# Antibody mutations against a CopC domain-containing protein

The target is a CopC domain-containing protein from an unclassified Mesorhizobium.

Target sequence: MLALWAALGLAFGSAPTFAHANLTSSVPAADSTVPAPAQLELSFTEEVNLRFSAVKLSGPDGSLPATGAANLAEGNMGLIVPVTGPLTPGSYSVDWNVLSVDGHKLQGTFSFNVAP

Starting antibody Fv, numbered sequentially along each chain (H: marks heavy, L: light; target residues have no prefix): VH: QVQLPESGPRLVKPSETLSLTCSVSGESISNSDYSWTWIRQHPGKGLEWIGNIDHSGSTNYSPSLKTRLTISIDTSKNQFYLRLNSATAADTAVYYCARIMIQLSTEDLDFIERLVWGQGTTVTVSS VL: DIVMTQSPLSLPVTPGEPASISCRSSQSSLESKRYMVVDWYLQKPGQSPQLLIYLFDDLASGVPDRFSGSGSGTYFTLKISRVEAEDVGVYYCMQEDDTFYTFGQGTKVEIK

Structure prediction before any mutation:
């Protein structure tokens, strides 16, 4: 009677080496096509320092649509940026830099499209 | 390049007002990304923050000095000022003006140098 | 009032060896922590202070990469991976909490 010892190999996914502020979601979502939004909403894994975090919206020809001052989202783990100028249809780029309350620095970019 | 030379009397008598001017060049003092700051260093001692002012005239003062302290700004001259009333020998120090970045620019998304120092001026309070 | 406590206050070093300076904040509220940032300054003998590290860990222009900053919460560290003779002077941490600025007492770094 052969006793088979089956070793259960658990595949360990790659864990982040460091805890960092990461963009978890946005409104508009990355690569989405939406009606002209009234604001941008960026969500992160950590609380963010509003003064040393910023969001830049760029339009189809590299134009800079008018935006208002950034605000903290509920729970202080996100940024809300009002869009105060008109958005014509086309591709938009959002560049962001974030300083977390714990001193982590992250940057990134995403794009979305404004529907005709 | 931004420069922040300090000027004013180097000798102040006790009970008189210590008055200094910081003349800003190479940048507009009206830039809302910055705060305009006074810092001092007593002989053989460390650095002490005195207070700051922004382009709109809003001030923050060190609690230990606030009852004697006035900081003011003149955007048309690109200057800001320190007045410390009722000077005593304990106010003898090197006085620095400085520019401190207080927020990230939304246009560039780049961190600019956090603080730029003046050269410092020695003020002695003595009879 | 926030107090920044540096350790050590005197640090004799041998060139080529690493050095480490710590700074601890006395802040007691989450709101103060939410706004706090930390810089490091070097005052070389006979000179004005100069910015070394800002916003926790960014090197100022012209600062060699043997310098690094780290820390979170209430405990912050400046490290020199290999001390050079030109690194002598007094090192200060500074915190800002949106309203007030506080320097540490300074750490005098000198060659043994």
């Amino acid at each position: 009677m052969l006793a088979l010892w089956a070793a259960l190999g658990l595949a360990f996914g790659s864990a982040p080496t460091f805890a960092h502020a990461n963009l978890t979601s946005s409104v508009p979502a990355a690569d989405s096509t939406v009606p002209a939004p009234a604001q941008l909403e960026l969500s992160f894994t950590e609380e963010v320092n509003l003064r040393f975090s910023a969001v830049k919206l760029s339009g189809p020809d590299g134009s800079l649509p008018a935006t208002g001052a950034a605000n903290l989202a509920e729970g202080n783990m996100g940024l809300i940026v009002p869009v105060t100028g008109p958005l014509t249809p086309g591709s938009y780029s959002v560049d962001w830099n974030v300083l977390s309350v714990d001193g982590h620095k992250l940057q990134g970019t995403f794009s979305f499209n404004v529907a005709p | 390049q931004v420069q922040l030379p300090e000027s004013g009397p180097r000798l102040v008598k006790p009970s008189e007002t210590l008055s200094l001017t910081c003349s800003v060049s190479g940048e507009s003092i009206s830039n809302s990304d910055y705060s305009w700051t006074w810092i001092r260093q007593h002989p053989g001692k460390g650095l002490e923050w005195i207070g700051n002012i922004d382009h709109s005239g809003s001030t923050n003062y060190s609690p230990s000095l606030k009852t004697r302290l006035t900081i003011s700004i003149d955007t048309s001259k690109n200057q800001f000022y320190l007045r410390l009333n009722s000077a005593t020998a304990a106010d003898t120090a090197v006085y620095y003006c400085a520019r401190i970045m207080i927020q990230l620019s939304t246009e560039d998304l780049d961190f600019i140098e956090r603080l730029v120092w003046g050269q410092g001026t020695t003020v002695t309070v003595s009879s | 009032d926030i107090v920044m406590t540096q350790s050590p206050l005197s640090l004799p070093v041998t060139p080529g060896e690493p050095a480490s300076i710590s700074c601890r904040s006395s802040q007691s509220s989450l709101e103060s922590k939410r706004y706090m940032v930390v810089d490091w300054y070097l005052q070389k003998p006979g000179q004005s202070p100069q910015l070394l590290i800002y916003l926790f860990d960014d090197l100022a222009s012209g600062v060699p990469d043997r310098f690094s900053g780290s820390g979170s919460g209430t405990y912050f560290t400046l490290k020199i991976s290999r001390v050079e003779a030109e690194d002598v002077g007094v090192y200060y941490c500074m915190q800002e909490d949106d309203t007030f600025y506080t320097f540490g007492q300074g750490t005098k770094v000198e060659i043994k």

Every structure and effect described here comes from computational prediction rather than measurement.

## Round 1

Problem: What does H:I102L + H:Q103L + H:T106D + L:F56Y do to the starting design?

Solution: Predicted binding is greatly reduced. CDR-H3 residues 102 and 103 release Arg51, which also loses its backbone hydrogen bond with H:Leu104 and salt bridge with L:Asp98. L:Tyr56 preserves the packing on Leu99 and Gly103, so the trouble probably centers on Arg51.

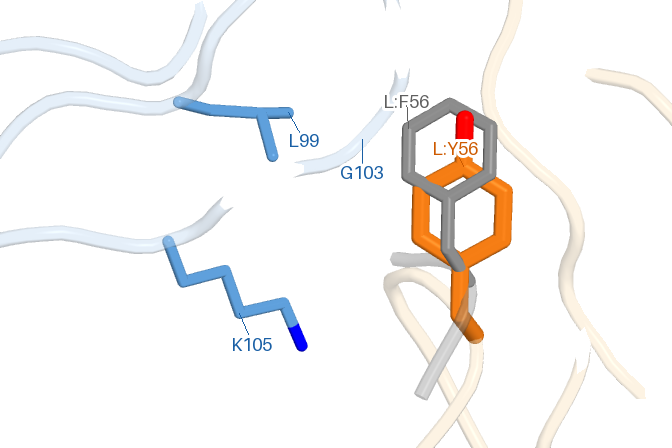
L:F56Y near Leu99, Gly103 and Lys105, with old side chains gray, new ones orange and target residues blue. In every panel, a dashed line is a polar contact in that particular model; the text goes by what most predictions agree on, which may be fewer bonds.

## Round 2

Problem: How does H:L104S + L:R34Q + L:V37P + L:F56L compare with the current lead, still the starting design?

Solution: It ranks lower. The pose shifts, and H:Ser104 retains only Ala54 among leucine's partners. L:Leu56 leaves Leu99 and Gly103, while L:Gln34 cannot form arginine's salt bridge with Glu47. New contacts, including L:Pro37 against Leu99, apparently fail to compensate.

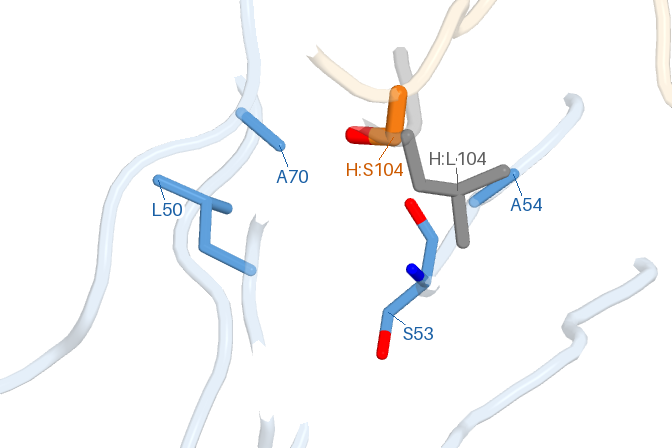
H:L104S near Leu50, Ser53 and Ala54, with the old binder laid onto the new pose.

## Round 3

Problem: What follows from H:Q103K + L:R34F + L:V37M + L:L55V?

Solution: The set is predicted to be very harmful. No reliable binding arrangement emerges, so explanations are tentative. H:Lys103 brings positive charge near Arg51, and the mutations at L:Val37 and L:Leu55 reshape two side chains that pack against Phe52.

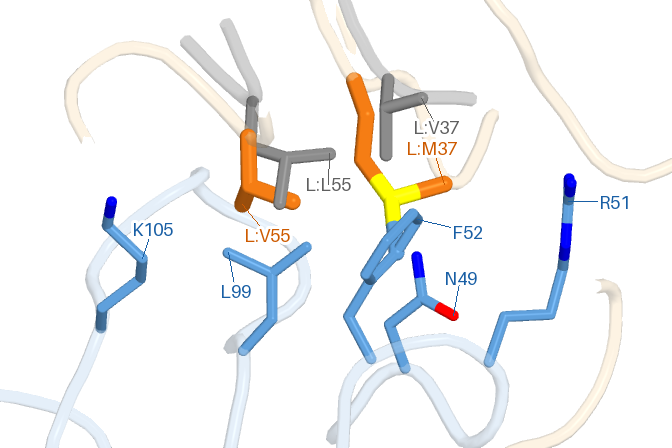
L:L55V + L:V37M near Phe52, Leu99 and Lys105.

## Round 4

Problem: How does H:E107Q + L:R34Y + L:L55F + L:D58R fare?

Solution: It ranks far lower, and the model cannot place it confidently. In the current lead, L:Asp58 of CDR-L2 forms a salt bridge with Lys105. Arginine there could turn attraction into repulsion.

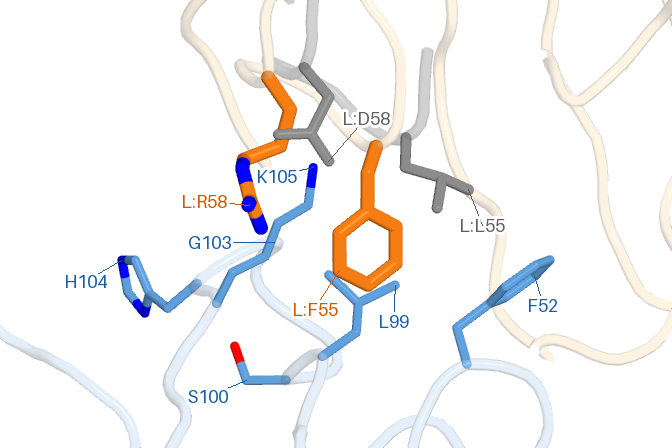
L:L55F + L:D58R near Phe52 and Lys105, laid onto the earlier pose.

## Round 5

Problem: What is the effect of H:T106S + H:L109F + H:L115G + L:R34G?

Solution: Predicted binding is essentially unchanged, and the current lead stays. H:Phe109 spreads across the target's strands, adding Val55 and Trp96 to leucine's partners but losing the backbone hydrogen bond to Asn97. L:Gly34 trades the Glu47 salt bridge for a backbone hydrogen bond to Asn49. Gains and losses may cancel.

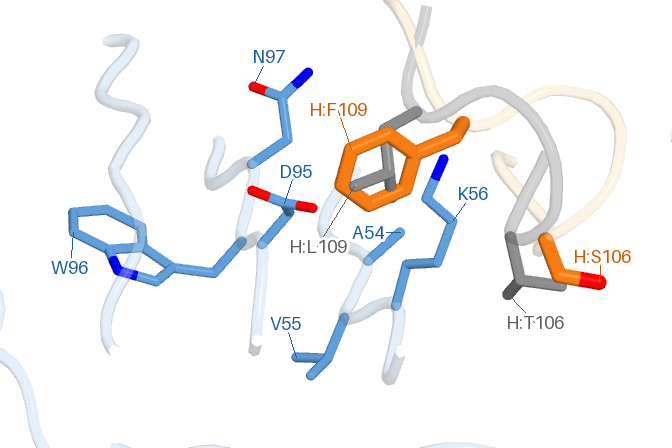
H:L109F + H:T106S near Ala54, Lys56, Asp95 and Asn97.

## Round 6

Problem: Where does H:I102T + H:F111L + L:R34S + L:Y35F rank?

Solution: It comes out about level and is not adopted. H:Thr102 keeps the backbone hydrogen bond to Arg51, H:Leu111 still meets Phe52, and L:Phe35 settles against Asn49 and Val101. L:Ser34 makes no lasting contact, again suggesting that arginine's salt bridge is dispensable.

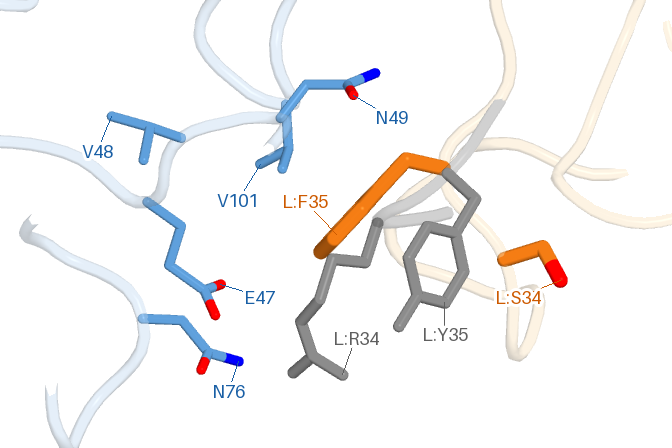
L:Y35F + L:R34S near Glu47, Asn49 and Val101.

## Round 7

Problem: What happens with H:L104N + L:Y54V + L:L55I + L:D98S?

Solution: The set is predicted to be harmless but offers no advance, so the current lead remains. H:Asn104 gives up leucine's packing yet keeps the backbone hydrogen bond with Arg51, which needs no particular side chain. L:Ser98 loses the Arg51 salt bridge. Extra packing by L:Ile55 on Leu99 and Lys105 may offset these losses.

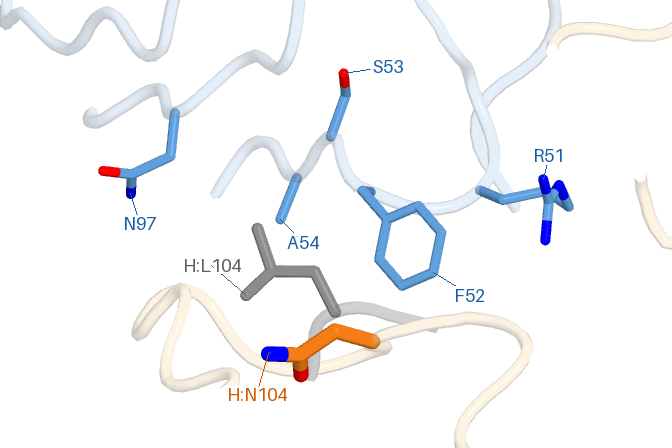
H:L104N near Arg51, Phe52, Ser53 and Ala54.

## Round 8

Problem: How does the current lead respond to H:L104D + H:L109D + L:K33W + L:V37N?

Solution: Predicted binding is sharply reduced, and the complex becomes uncertain. Two leucines that pack around Ala54 become charged, and H:Asp109 would lie near the like-charged Asp95. Burying carboxylates there is plausibly costly.

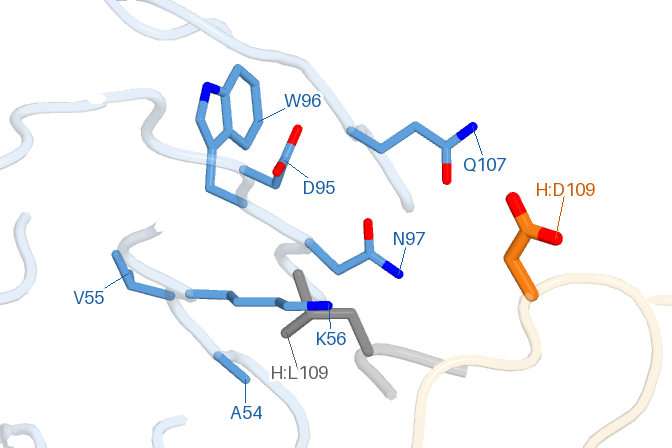
H:L109D near Ala54, Lys56 and Asp95, laid onto the earlier pose.

## Round 9

Problem: What comes of H:S105K + L:R34G + L:L55I + L:D57F?

Solution: The variant ranks much lower and has no dependable pose. L:R34G and L:L55I each appeared in neutral rounds, which points toward the other two mutations. L:Phe57 cannot replace aspartate's salt bridge with Lys105, and H:Lys105 adds bulk and charge near Ala54.

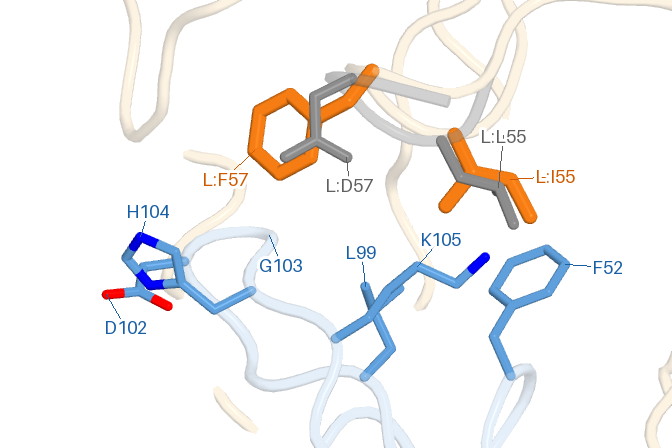
L:L55I + L:D57F near Phe52, Gly103 and Lys105.

## Round 10

Problem: What does L:L30F + L:R34S + L:L55A + L:D57E do?

Solution: Predicted binding is reduced. L:Ala55 still touches Phe52 but loses the backbone hydrogen bond to Lys105. L:Glu57 keeps its charge yet misses that lysine, suggesting that geometry matters too. L:Phe30 gains a contact with Asp102, apparently too little in return.

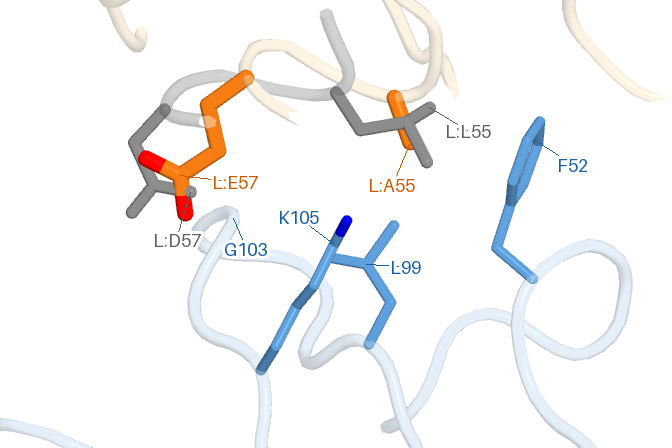
L:L55A + L:D57E near Phe52, Gly103 and Lys105.

## Round 11

Problem: How does H:I102T + H:Q103E + L:K33R + L:E96R compare?

Solution: Predicted binding is improved, and all four mutations enter the current lead. L:Arg33 of CDR-L1 forms a salt bridge with Glu47, where lysine only grazed Val101. H:Glu103 keeps glutamine's packing on Arg51 and adds a complementary charge. However, H:Thr102 and L:Arg96 lose a hydrogen bond and a salt bridge to Arg51, respectively, so the contacts only partly explain the gain.

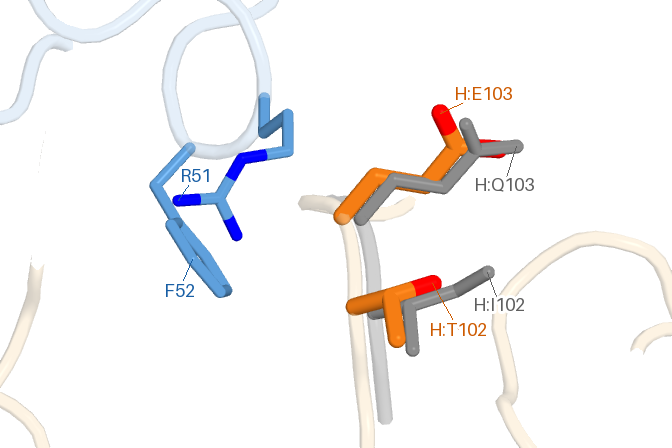
H:Q103E + H:I102T near Arg51 and Phe52.

## Round 12

Problem: What does H:T102L + H:L104Y + L:L55W + L:D98Y do to this new lead?

Solution: It ranks far lower, with no trustworthy placement. H:Leu104 and L:Leu55 both pack on Phe52 and make backbone hydrogen bonds to the target. Large aromatic replacements may crowd those sites.

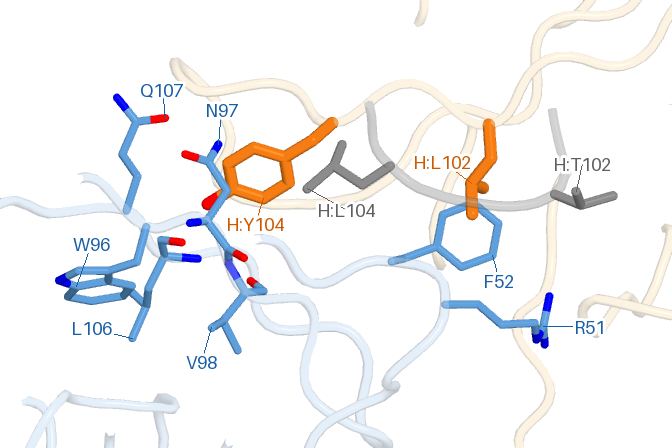
H:L104Y + H:T102L near Arg51, Phe52 and Asn97, laid onto the earlier pose.

## Round 13

Problem: What is the result of L:R33Y + L:F56Q + L:D58R + L:R96K?

Solution: These mutations are predicted to be strongly harmful together, leaving the pose unresolved. They remove the acid of the L:Asp58–Lys105 pair, the base of the L:Arg33–Glu47 pair and the ring resting on Leu99 and Gly103. Any of these could contribute.

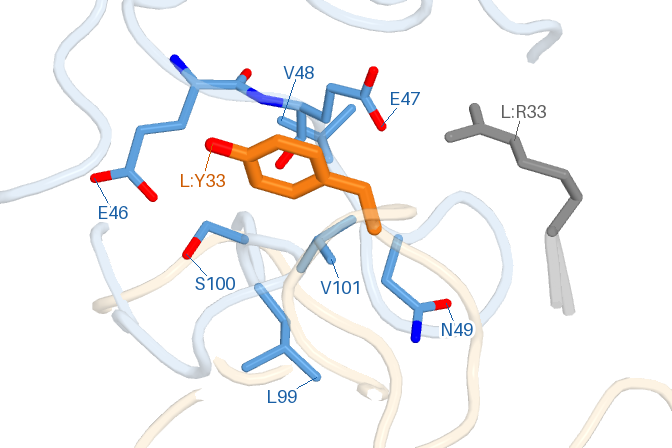
L:R33Y near Glu47, Asn49 and Val101, laid onto the earlier pose.

## Round 14

Problem: How does H:M101L + H:T106P + H:L115G + L:E31D fare?

Solution: It ranks higher and becomes the current lead. H:Leu101 packs on Phe52 and H:Pro106 on Ala54, where their predecessors made only glancing contact. Proline may also stiffen CDR-H3. H:Gly115 and L:Asp31 have no lasting target contacts, and H:Glu103 and H:Phe111 lose packing. Snugger nonpolar contact is a plausible cause, though no mutation is tested alone.

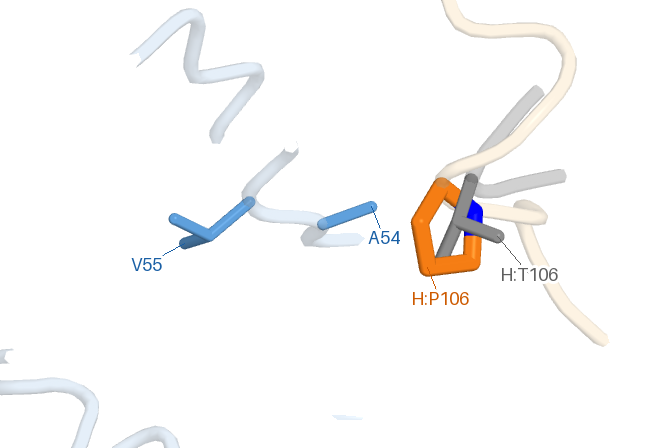
H:T106P near Ala54 and Val55.

## Round 15

Problem: What follows from H:L101F + L:Y54D + L:D57Q + L:D98I?

Solution: Predicted binding is greatly reduced. L:Gln57 trades the Lys105 salt bridge for a hydrogen bond to the Gly103 backbone, and L:Leu55 also loses its hydrogen bond to Lys105. H:Phe101 still meets Phe52. L:Ile98 cannot pair its charge with Arg51 as aspartate did, but round 7 tolerates that loss, making Lys105 the likelier culprit.

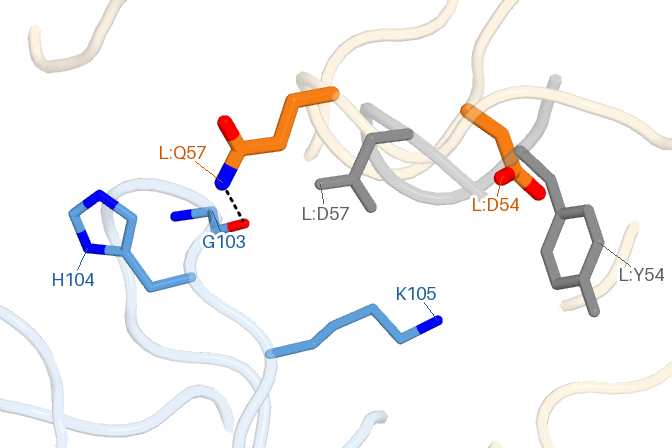
L:D57Q + L:Y54D near Gly103, His104 and Lys105.

## Round 16

Problem: Where does L:Y54K + L:L55R + L:F56L + L:D57Y rank?

Solution: It falls far below the current lead and yields no credible complex. Two positive side chains arrive near Lys105 as one of its aspartate partners disappears, which probably makes this patch repulsive.

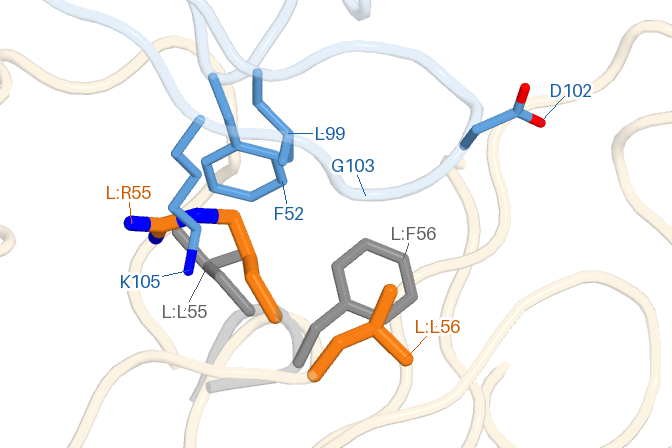
L:L55R + L:F56L near Phe52, Leu99 and Lys105, laid onto the earlier pose.

## Round 17

Problem: What is the effect of H:T102L + H:L104K + L:Y35E + L:D58Y?

Solution: Predicted binding is severely reduced, and the arrangement is uncertain. H:Lys104 puts positive charge beside Arg51, L:Glu35 replaces a ring packed on Asn49 and Val101, and L:Tyr58 removes a Lys105 salt bridge. Their separate effects cannot be distinguished.

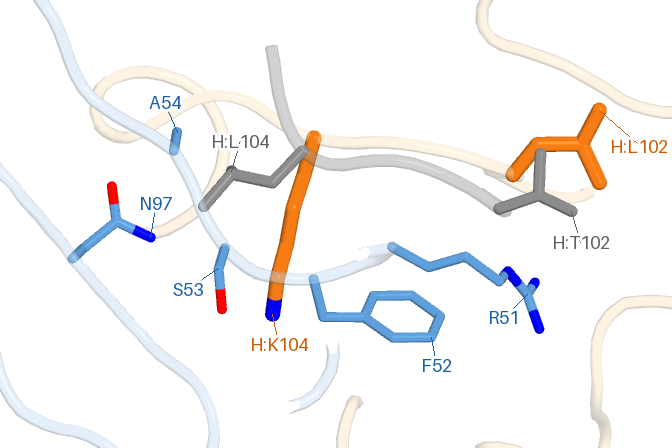
H:L104K + H:T102L near Arg51, Phe52 and Ala54.

## What the predictions favor

The best design comes from round 14. It carries H:M101L + H:I102T + H:Q103E + H:T106P + H:L115G + L:E31D + L:K33R + L:E96R, ranks far above the start and has a confidently predicted interface.

Final sequence: VH: QVQLPESGPRLVKPSETLSLTCSVSGESISNSDYSWTWIRQHPGKGLEWIGNIDHSGSTNYSPSLKTRLTISIDTSKNQFYLRLNSATAADTAVYYCARILTELSPEDLDFIERGVWGQGTTVTVSS VL: DIVMTQSPLSLPVTPGEPASISCRSSQSSLDSRRYMVVDWYLQKPGQSPQLLIYLFDDLASGVPDRFSGSGSGTYFTLKISRVEAEDVGVYYCMQRDDTFYTFGQGTKVEIK

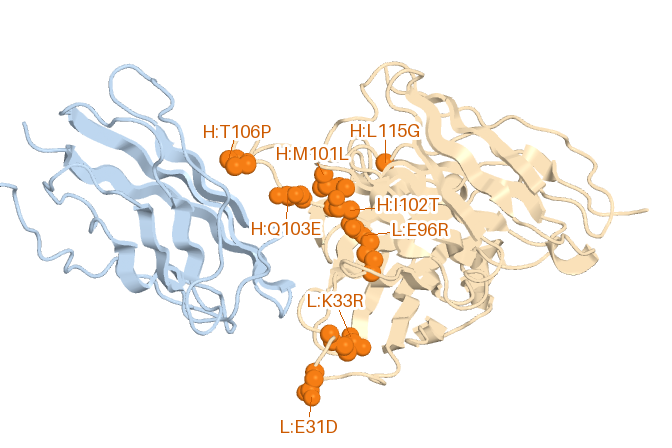
The final complex, with the target pale blue, the binder pale orange and side chains that differ from the start as orange spheres.

The predictions favor moderately sized nonpolar side chains around Phe52 and Ala54: H:Leu101, H:Leu104, H:Pro106, H:Leu109, L:Val37 and L:Leu55. Aromatic L:Phe56 covers Leu99 and Gly103, while L:Tyr35 covers Asn49 and Val101. Backbone hydrogen bonds tie H:Leu104 to Arg51, H:Leu109 to Asn97 and L:Leu55 to Lys105.

Lys105 appears to want both L:Asp57 and L:Asp58, since every variant changing either ranks lower. L:Asp98 pairs with Arg51 but seems more replaceable, as does L:Arg34. Neutral variants also accommodate H:Asn104, H:Phe109 and L:Ile55.

Because mutations always come in groups, the cautions are inferences. The predictions argue against positive charge facing Lys105, charged residues at H:104 or H:109, leucine at H:102, bulky aromatics at H:104 or L:55, and loss of the ring at L:56.